Engineer: What is the starting design, and how does it sit?

Analyst: It is a minibinder whose four helices meet an SCP2 domain-containing protein from Bacteroidota. Every structure and change in binding here is predicted, not measured.

Engineer: The target sequence is: MAVDDLRNELAVKIKEIPPIEKKLKFQIDGEIMLIDGSGSENVMSAMDEEADCTITMSEDTYLKLQNKQIKPMIATLTGKLKVKGDLALARKLKELM

The starting binder is: SPDTPVTSEELQKIYKTLAKRHPDALKAVEEAANAADDQDALALLTAFFKEMEKDVGGNVRRLTNFFKAFAQ

Co-folded model of the target and the binder:
Amino acid sequence: MAVDDLRNELAVKIKEIPPIEKKLKFQIDGEIMLIDGSGSENVMSAMDEEADCTITMSEDTYLKLQNKQIKPMIATLTGKLKVKGDLALARKLKELM
Amino acid sequence: SPDTPVTSEELQKIYKTLAKRHPDALKAVEEAANAADDQDALALLTAFFKEMEKDVGGNVRRLTNFFKAFAQ
Repeated sequence: MAVDDLRNELAVKIKEIPPIEKKLKFQIDGEIMLIDGSGSENVMSAMDEEADCTITMSEDTYLKLQNKQIKPMIATLTGKLKVKGDLALARKLKELM
Repeated sequence: SPDTPVTSEELQKIYKTLAKRHPDALKAVEEAANAADDQDALALLTAFFKEMEKDVGGNVRRLTNFFKAFAQ
């Protein structure tokens, strides 16, 4: 239920922001959601390829971030949110949640 | 390099070590978690890690740079 809902919701939200210019990959409970913003628009796929920034979390953590039940920095500090690569790109998390 | 931000994995490991050695580490995180917004939380965490510099050594600048990059 929740991961498919998250994928659909994220697909809508990436159309609402400017191209992110780089590739941002979410890994949520092992599911891959790659946002390729290097073209004229943001395009989502399930391809597991290298990205400029990879954000890893559980579905529960994603929902808590979306509902503002946990702050992104606290989730990172306590190990619930892992960020690899371009930290500036990770700030797009706020716009996508 | 003292200017290169820690990775998120390094950040978590440093915090785990501090939490074992300093009972007030959990309190600092709780205060930041209860802050009004992300910017206030960042300021509280930054102050906490600066206070720990004398106890844990030279990672404070790298920690601060992680927080700055994440908050911008």

Which residues meet?

Analyst: Binder L11, Y15, V29 and L45 gather around target L77, while binder L45, F67 and F70 cover target M73. Binder F66 rests against target T76 and L87, and binder D38 forms a salt bridge with target K94.

Engineer: Is the first trial, S8Y/Y15F in the binder, harmful or helpful?

Analyst: Helpful, by prediction, so it becomes the parent sequence. Position 8 trades a hydrogen bond to the target's V83 backbone for contact with K82. F15 still touches target L77, and binder Q12 gains bonds to the target's T76 and L77 backbones. This trial alone cannot divide the credit.

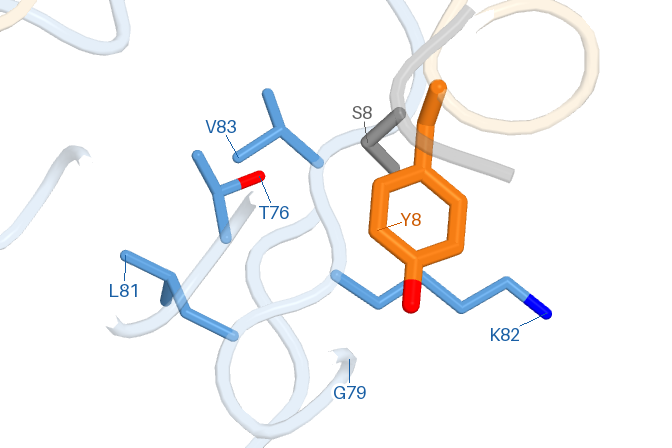
S8Y near target T76, G79 and L81 to V83, with the old side chain gray, the new orange and target residues blue. Each close-up shows one of several predicted models, with close polar atoms joined by dashes; the discussion ignores those that don't recur across predictions.

Engineer: Is binding better after A41Y/L42E/F66H, or not?

Analyst: It's predicted to be far worse. The original residues touch target K71, M73, T76 and L87, but the variant cannot be placed reliably. Crowding, or polarity beside hydrophobic groups, may be responsible.

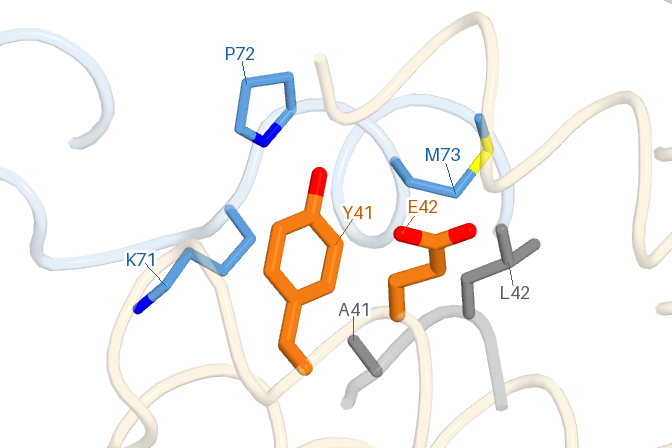
A41Y/L42E beside target K71, P72 and M73.

Engineer: Briefly, what is the expected effect of L11Y/L45A/F66V?

Analyst: It's expected to diminish binding greatly. No dependable bound arrangement emerges. Shrinking L45 and F66 plausibly uncovers target M73, L77 and L87, while Y11 may crowd target T76.

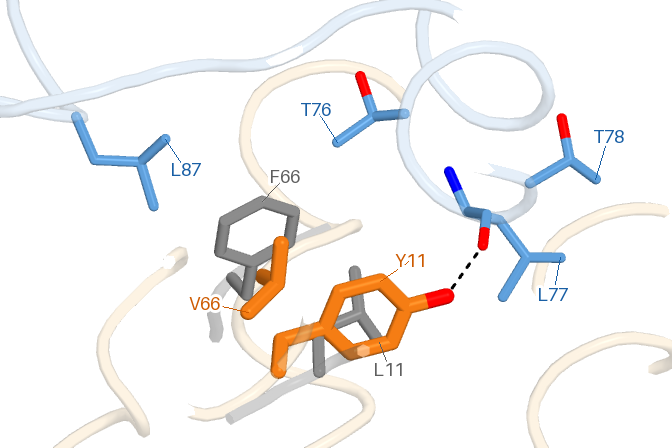
L11Y/F66V with target T76, L77, T78 and L87.

Engineer: Explain what F15Y does to binding.

Analyst: It enhances predicted binding and joins the parent sequence. The restored tyrosine keeps target L77 and also reaches T78, whose polar side chain may suit its hydroxyl. Binder E30 now touches that threonine too. This suggests S8Y drives the earlier gain.

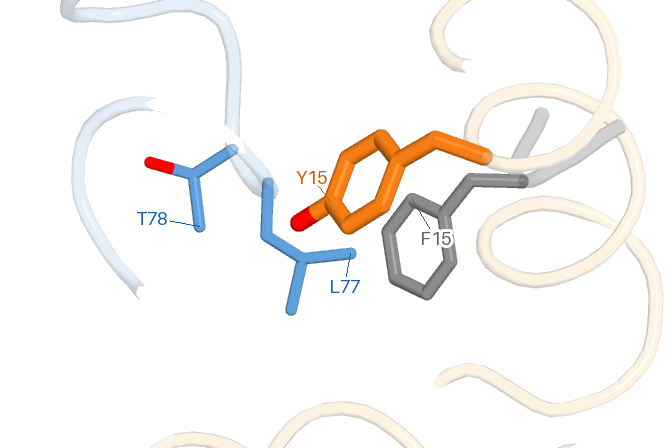
F15Y beside target L77 and T78.

Engineer: Is Y8S/M52Y/R61G harmful or helpful?

Analyst: Very harmful, the prediction says. Serine regains the bond to target V83 but gives up the ring's contacts with target T76 and L81. Positions 52 and 61 make no lasting target contact before or after, though those replacements could disturb the fold, as glycine often weakens helices.

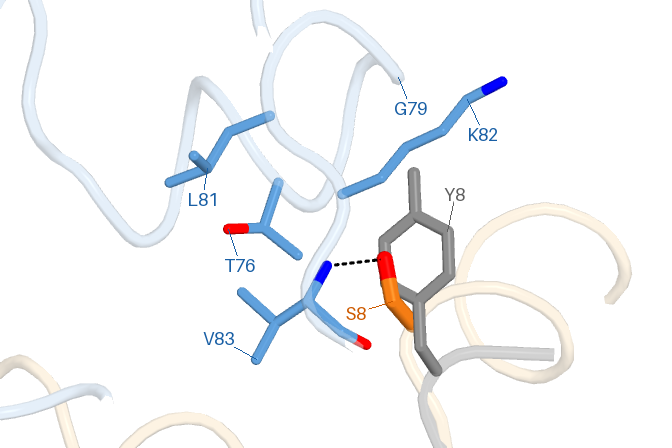
Y8S near target T76, L81, K82 and V83.

Engineer: Is binding better after D38E?

Analyst: No, it's modelled as worse. Aspartate forms salt bridges with target K71 and K94, whereas glutamate merely lies against target K71 and M73. The charge is the same, so the extra carbon probably misplaces it.

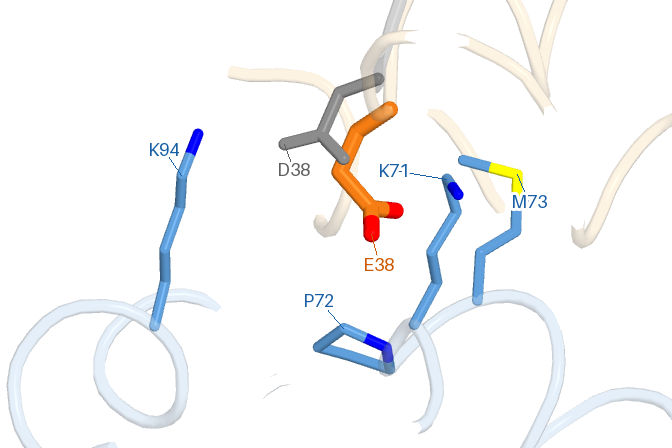
D38E among target K71, P72, M73 and K94.

Engineer: What should I expect from L11F/Y15L?

Analyst: Much weaker predicted binding. F11 keeps target L77 but loses T76, while L15 only grazes target L77 and loses T78. Binder Q12 also drops its bonds to the target backbone, suggesting the first helix sits less snugly.

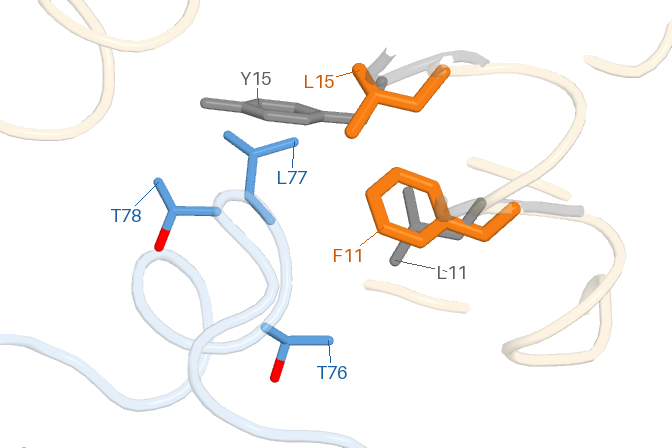
L11F/Y15L against target T76, L77 and T78.

Engineer: Explain what F66I/F70D does.

Analyst: It severely impairs computed binding. Both positions lose target T76 despite making new hydrogen bonds, and binder D38 loses its bridge to target K94. Removing two rings and putting a charge beside target P72 and M73 probably costs more than those bonds repay.

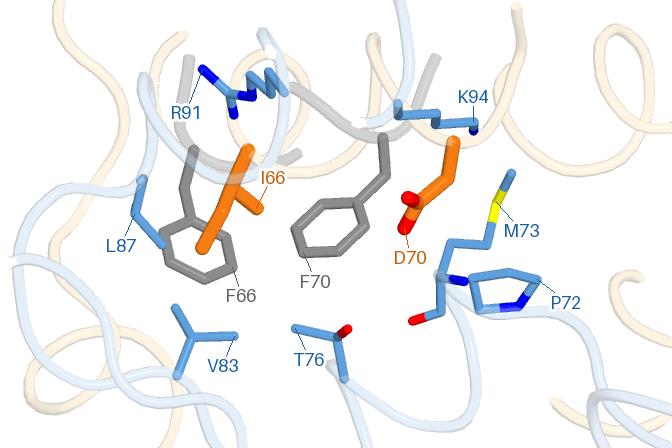
F66I/F70D with target P72, M73, T76, L87 and R91.

Engineer: Does N34W/F70I harm or help?

Analyst: It's predicted to harm considerably. W34 keeps a bond to the target's Q69 backbone but loses target I70. The binder's new isoleucine leaves target P72, M73 and T76 for V83. Vacating that patch is a plausible cause, though the replacements aren't separated.

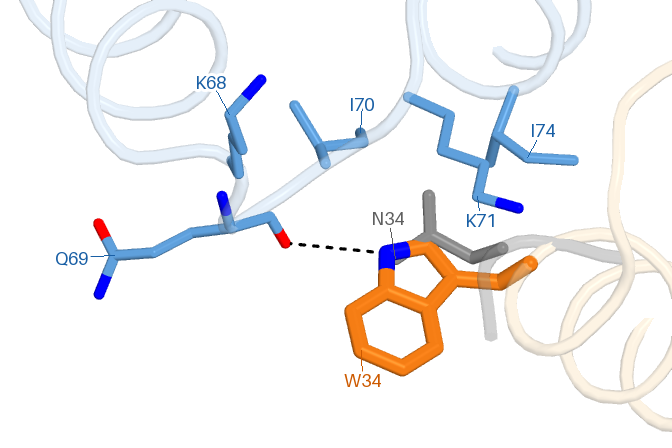
N34W near target Q69, I70, K71 and I74.

Engineer: Is binding better after E30N, or not?

Analyst: It's computed to be worse. Glutamate touches target T78, while the shorter asparagine finds no stable partner. Binder Y15 also loses that threonine, so the longer side chain may help seat this edge.

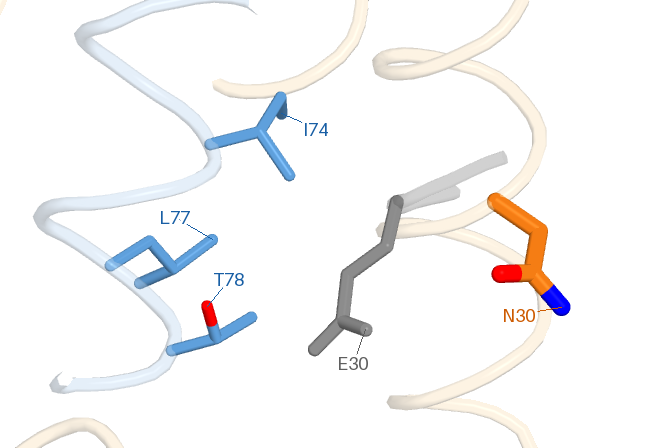
E30N with target I74, L77 and T78.

Engineer: In short, what is expected of Y15Q/F67Y?

Analyst: It's expected to diminish binding sharply. Q15 retains target T78 but loses L77, while Y67 adds contact with target T76 and a bond to the L77 backbone. Losing the ring at 15 may outweigh those gains, or burying the new hydroxyl may itself be costly.

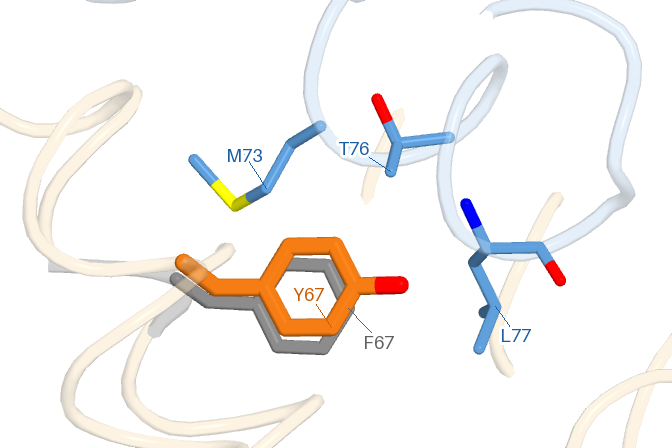
F67Y beside target M73, T76 and L77.

Engineer: Explain how A36K/A41S affects binding.

Analyst: It impairs predicted binding. The A36 backbone bonds to target K71, but K36 holds no contact, perhaps because the lysines repel. S41 still touches target M73, although a polar group may suit methionine less well.

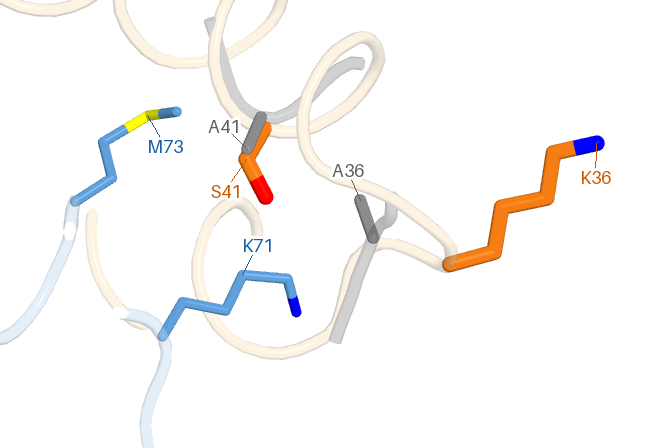
A36K/A41S near target K71 and M73.

Engineer: Is N34Q/L42Y/F66Y harmful or helpful?

Analyst: Helpful, as modelled, and all three enter the parent sequence. Q34 keeps target I70 and the bond to the K71 backbone, though it loses target Q69 and I74. Y42 lies against target M73, which leucine only brushes. Y66 preserves the ring's contacts and adds a hydrogen bond to target T76, and binder E9 pairs with target K82. Fuller coverage and the added bonds may explain the gain, but no replacement is isolated.

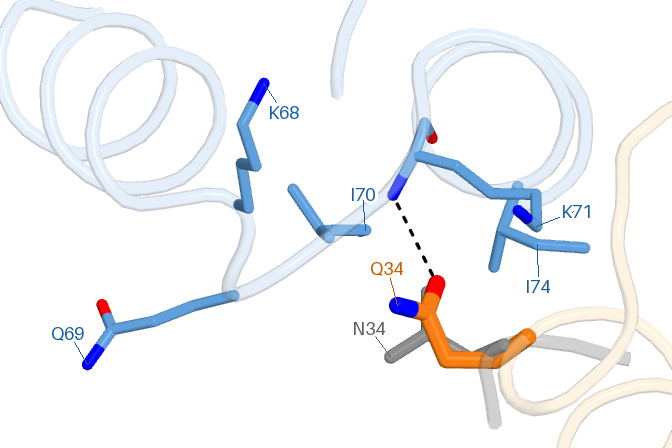
N34Q beside target Q69, I70, K71 and I74.

Engineer: Is binding better after A41Y/Y42L?

Analyst: No, it's predicted to be far worse. Y41 touches target K71 and M73 just as alanine does, while L42 scarcely reaches that methionine. Binder Y8 and E9 lose contacts too, so bulk at 41 may shift the binder.

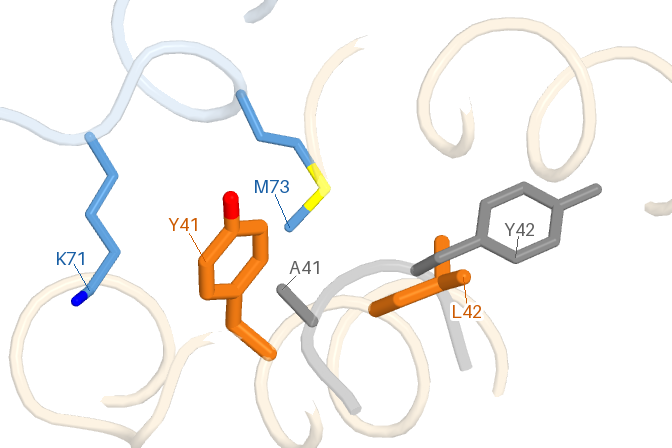
A41Y/Y42L against target K71 and M73.

Engineer: What is the expected effect of Y8L/D38Y/Q72E?

Analyst: It's expected to diminish binding. L8 reaches target K84 but loses G79 and L81. Uncharged Y38 forfeits both salt bridges, and E72 loses contact with target R91. Any of these could contribute.

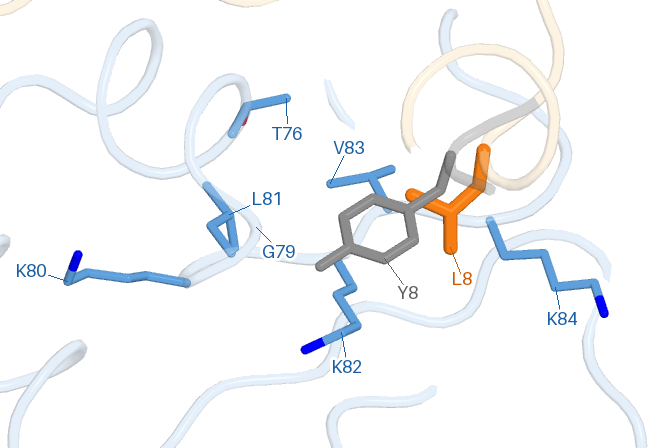
Y8L near target G79, L81, K82 and K84.

Engineer: Explain what E9R/A33I/F67V does to binding.

Analyst: It impairs modelled binding. The charge reversal at 9 removes the bridge to target K82, and V67 no longer reaches target L77. I33 makes fuller contact with target I74, apparently without compensating.

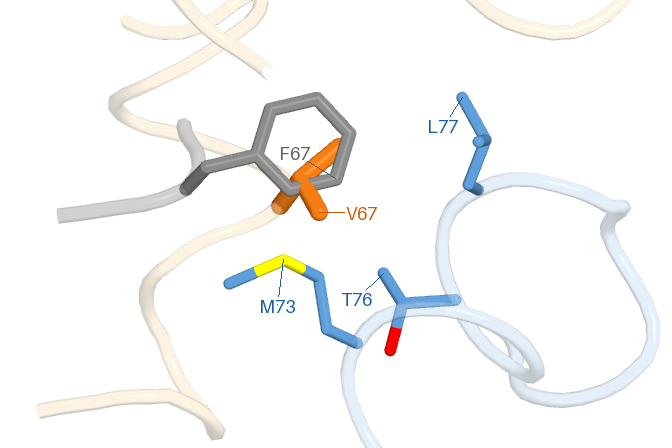
F67V with target M73, T76 and L77.

Engineer: Which design is best overall?

Analyst: The one carrying S8Y/N34Q/L42Y/F66Y, with Y15 as at the start. It is predicted to bind far better than the starting design, with a confidently modelled interface.

Its sequence is: SPDTPVTYEELQKIYKTLAKRHPDALKAVEEAAQAADDQDAYALLTAFFKEMEKDVGGNVRRLTNYFKAFAQ

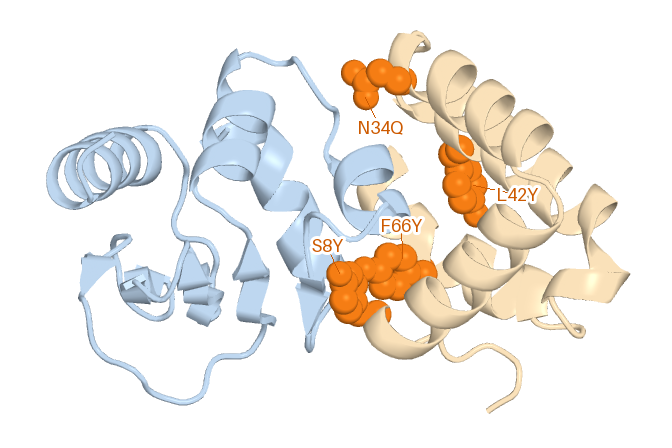
The final complex, with the target pale blue, the binder pale orange and side chains differing from the start as orange spheres.

Engineer: What does this target want from a binder?

Analyst: The predictions favor aromatic and aliphatic cover over target M73, T76, L77 and L87, supplied by binder L11, Y42, L45, Y66, F67 and F70. They favor tyrosine at binder position 8, along the target's G79 to K82 stretch, and at 15, beside target L77 and T78.

Around that core, reach seems to matter as well as charge. Binder position 38 prefers aspartate to glutamate between target K71 and K94, and position 30 prefers glutamate to asparagine. Binder E9 pairs with target K82, while binder Q12 and Q34 bond to the target backbone.

The predictions disfavor removing rings at binder positions 8, 15, 66, 67 or 70, and replacing the small alanines at 36 and 41. Those warnings come from combined replacements, so they are less certain than the single comparisons at 15, 30 and 38.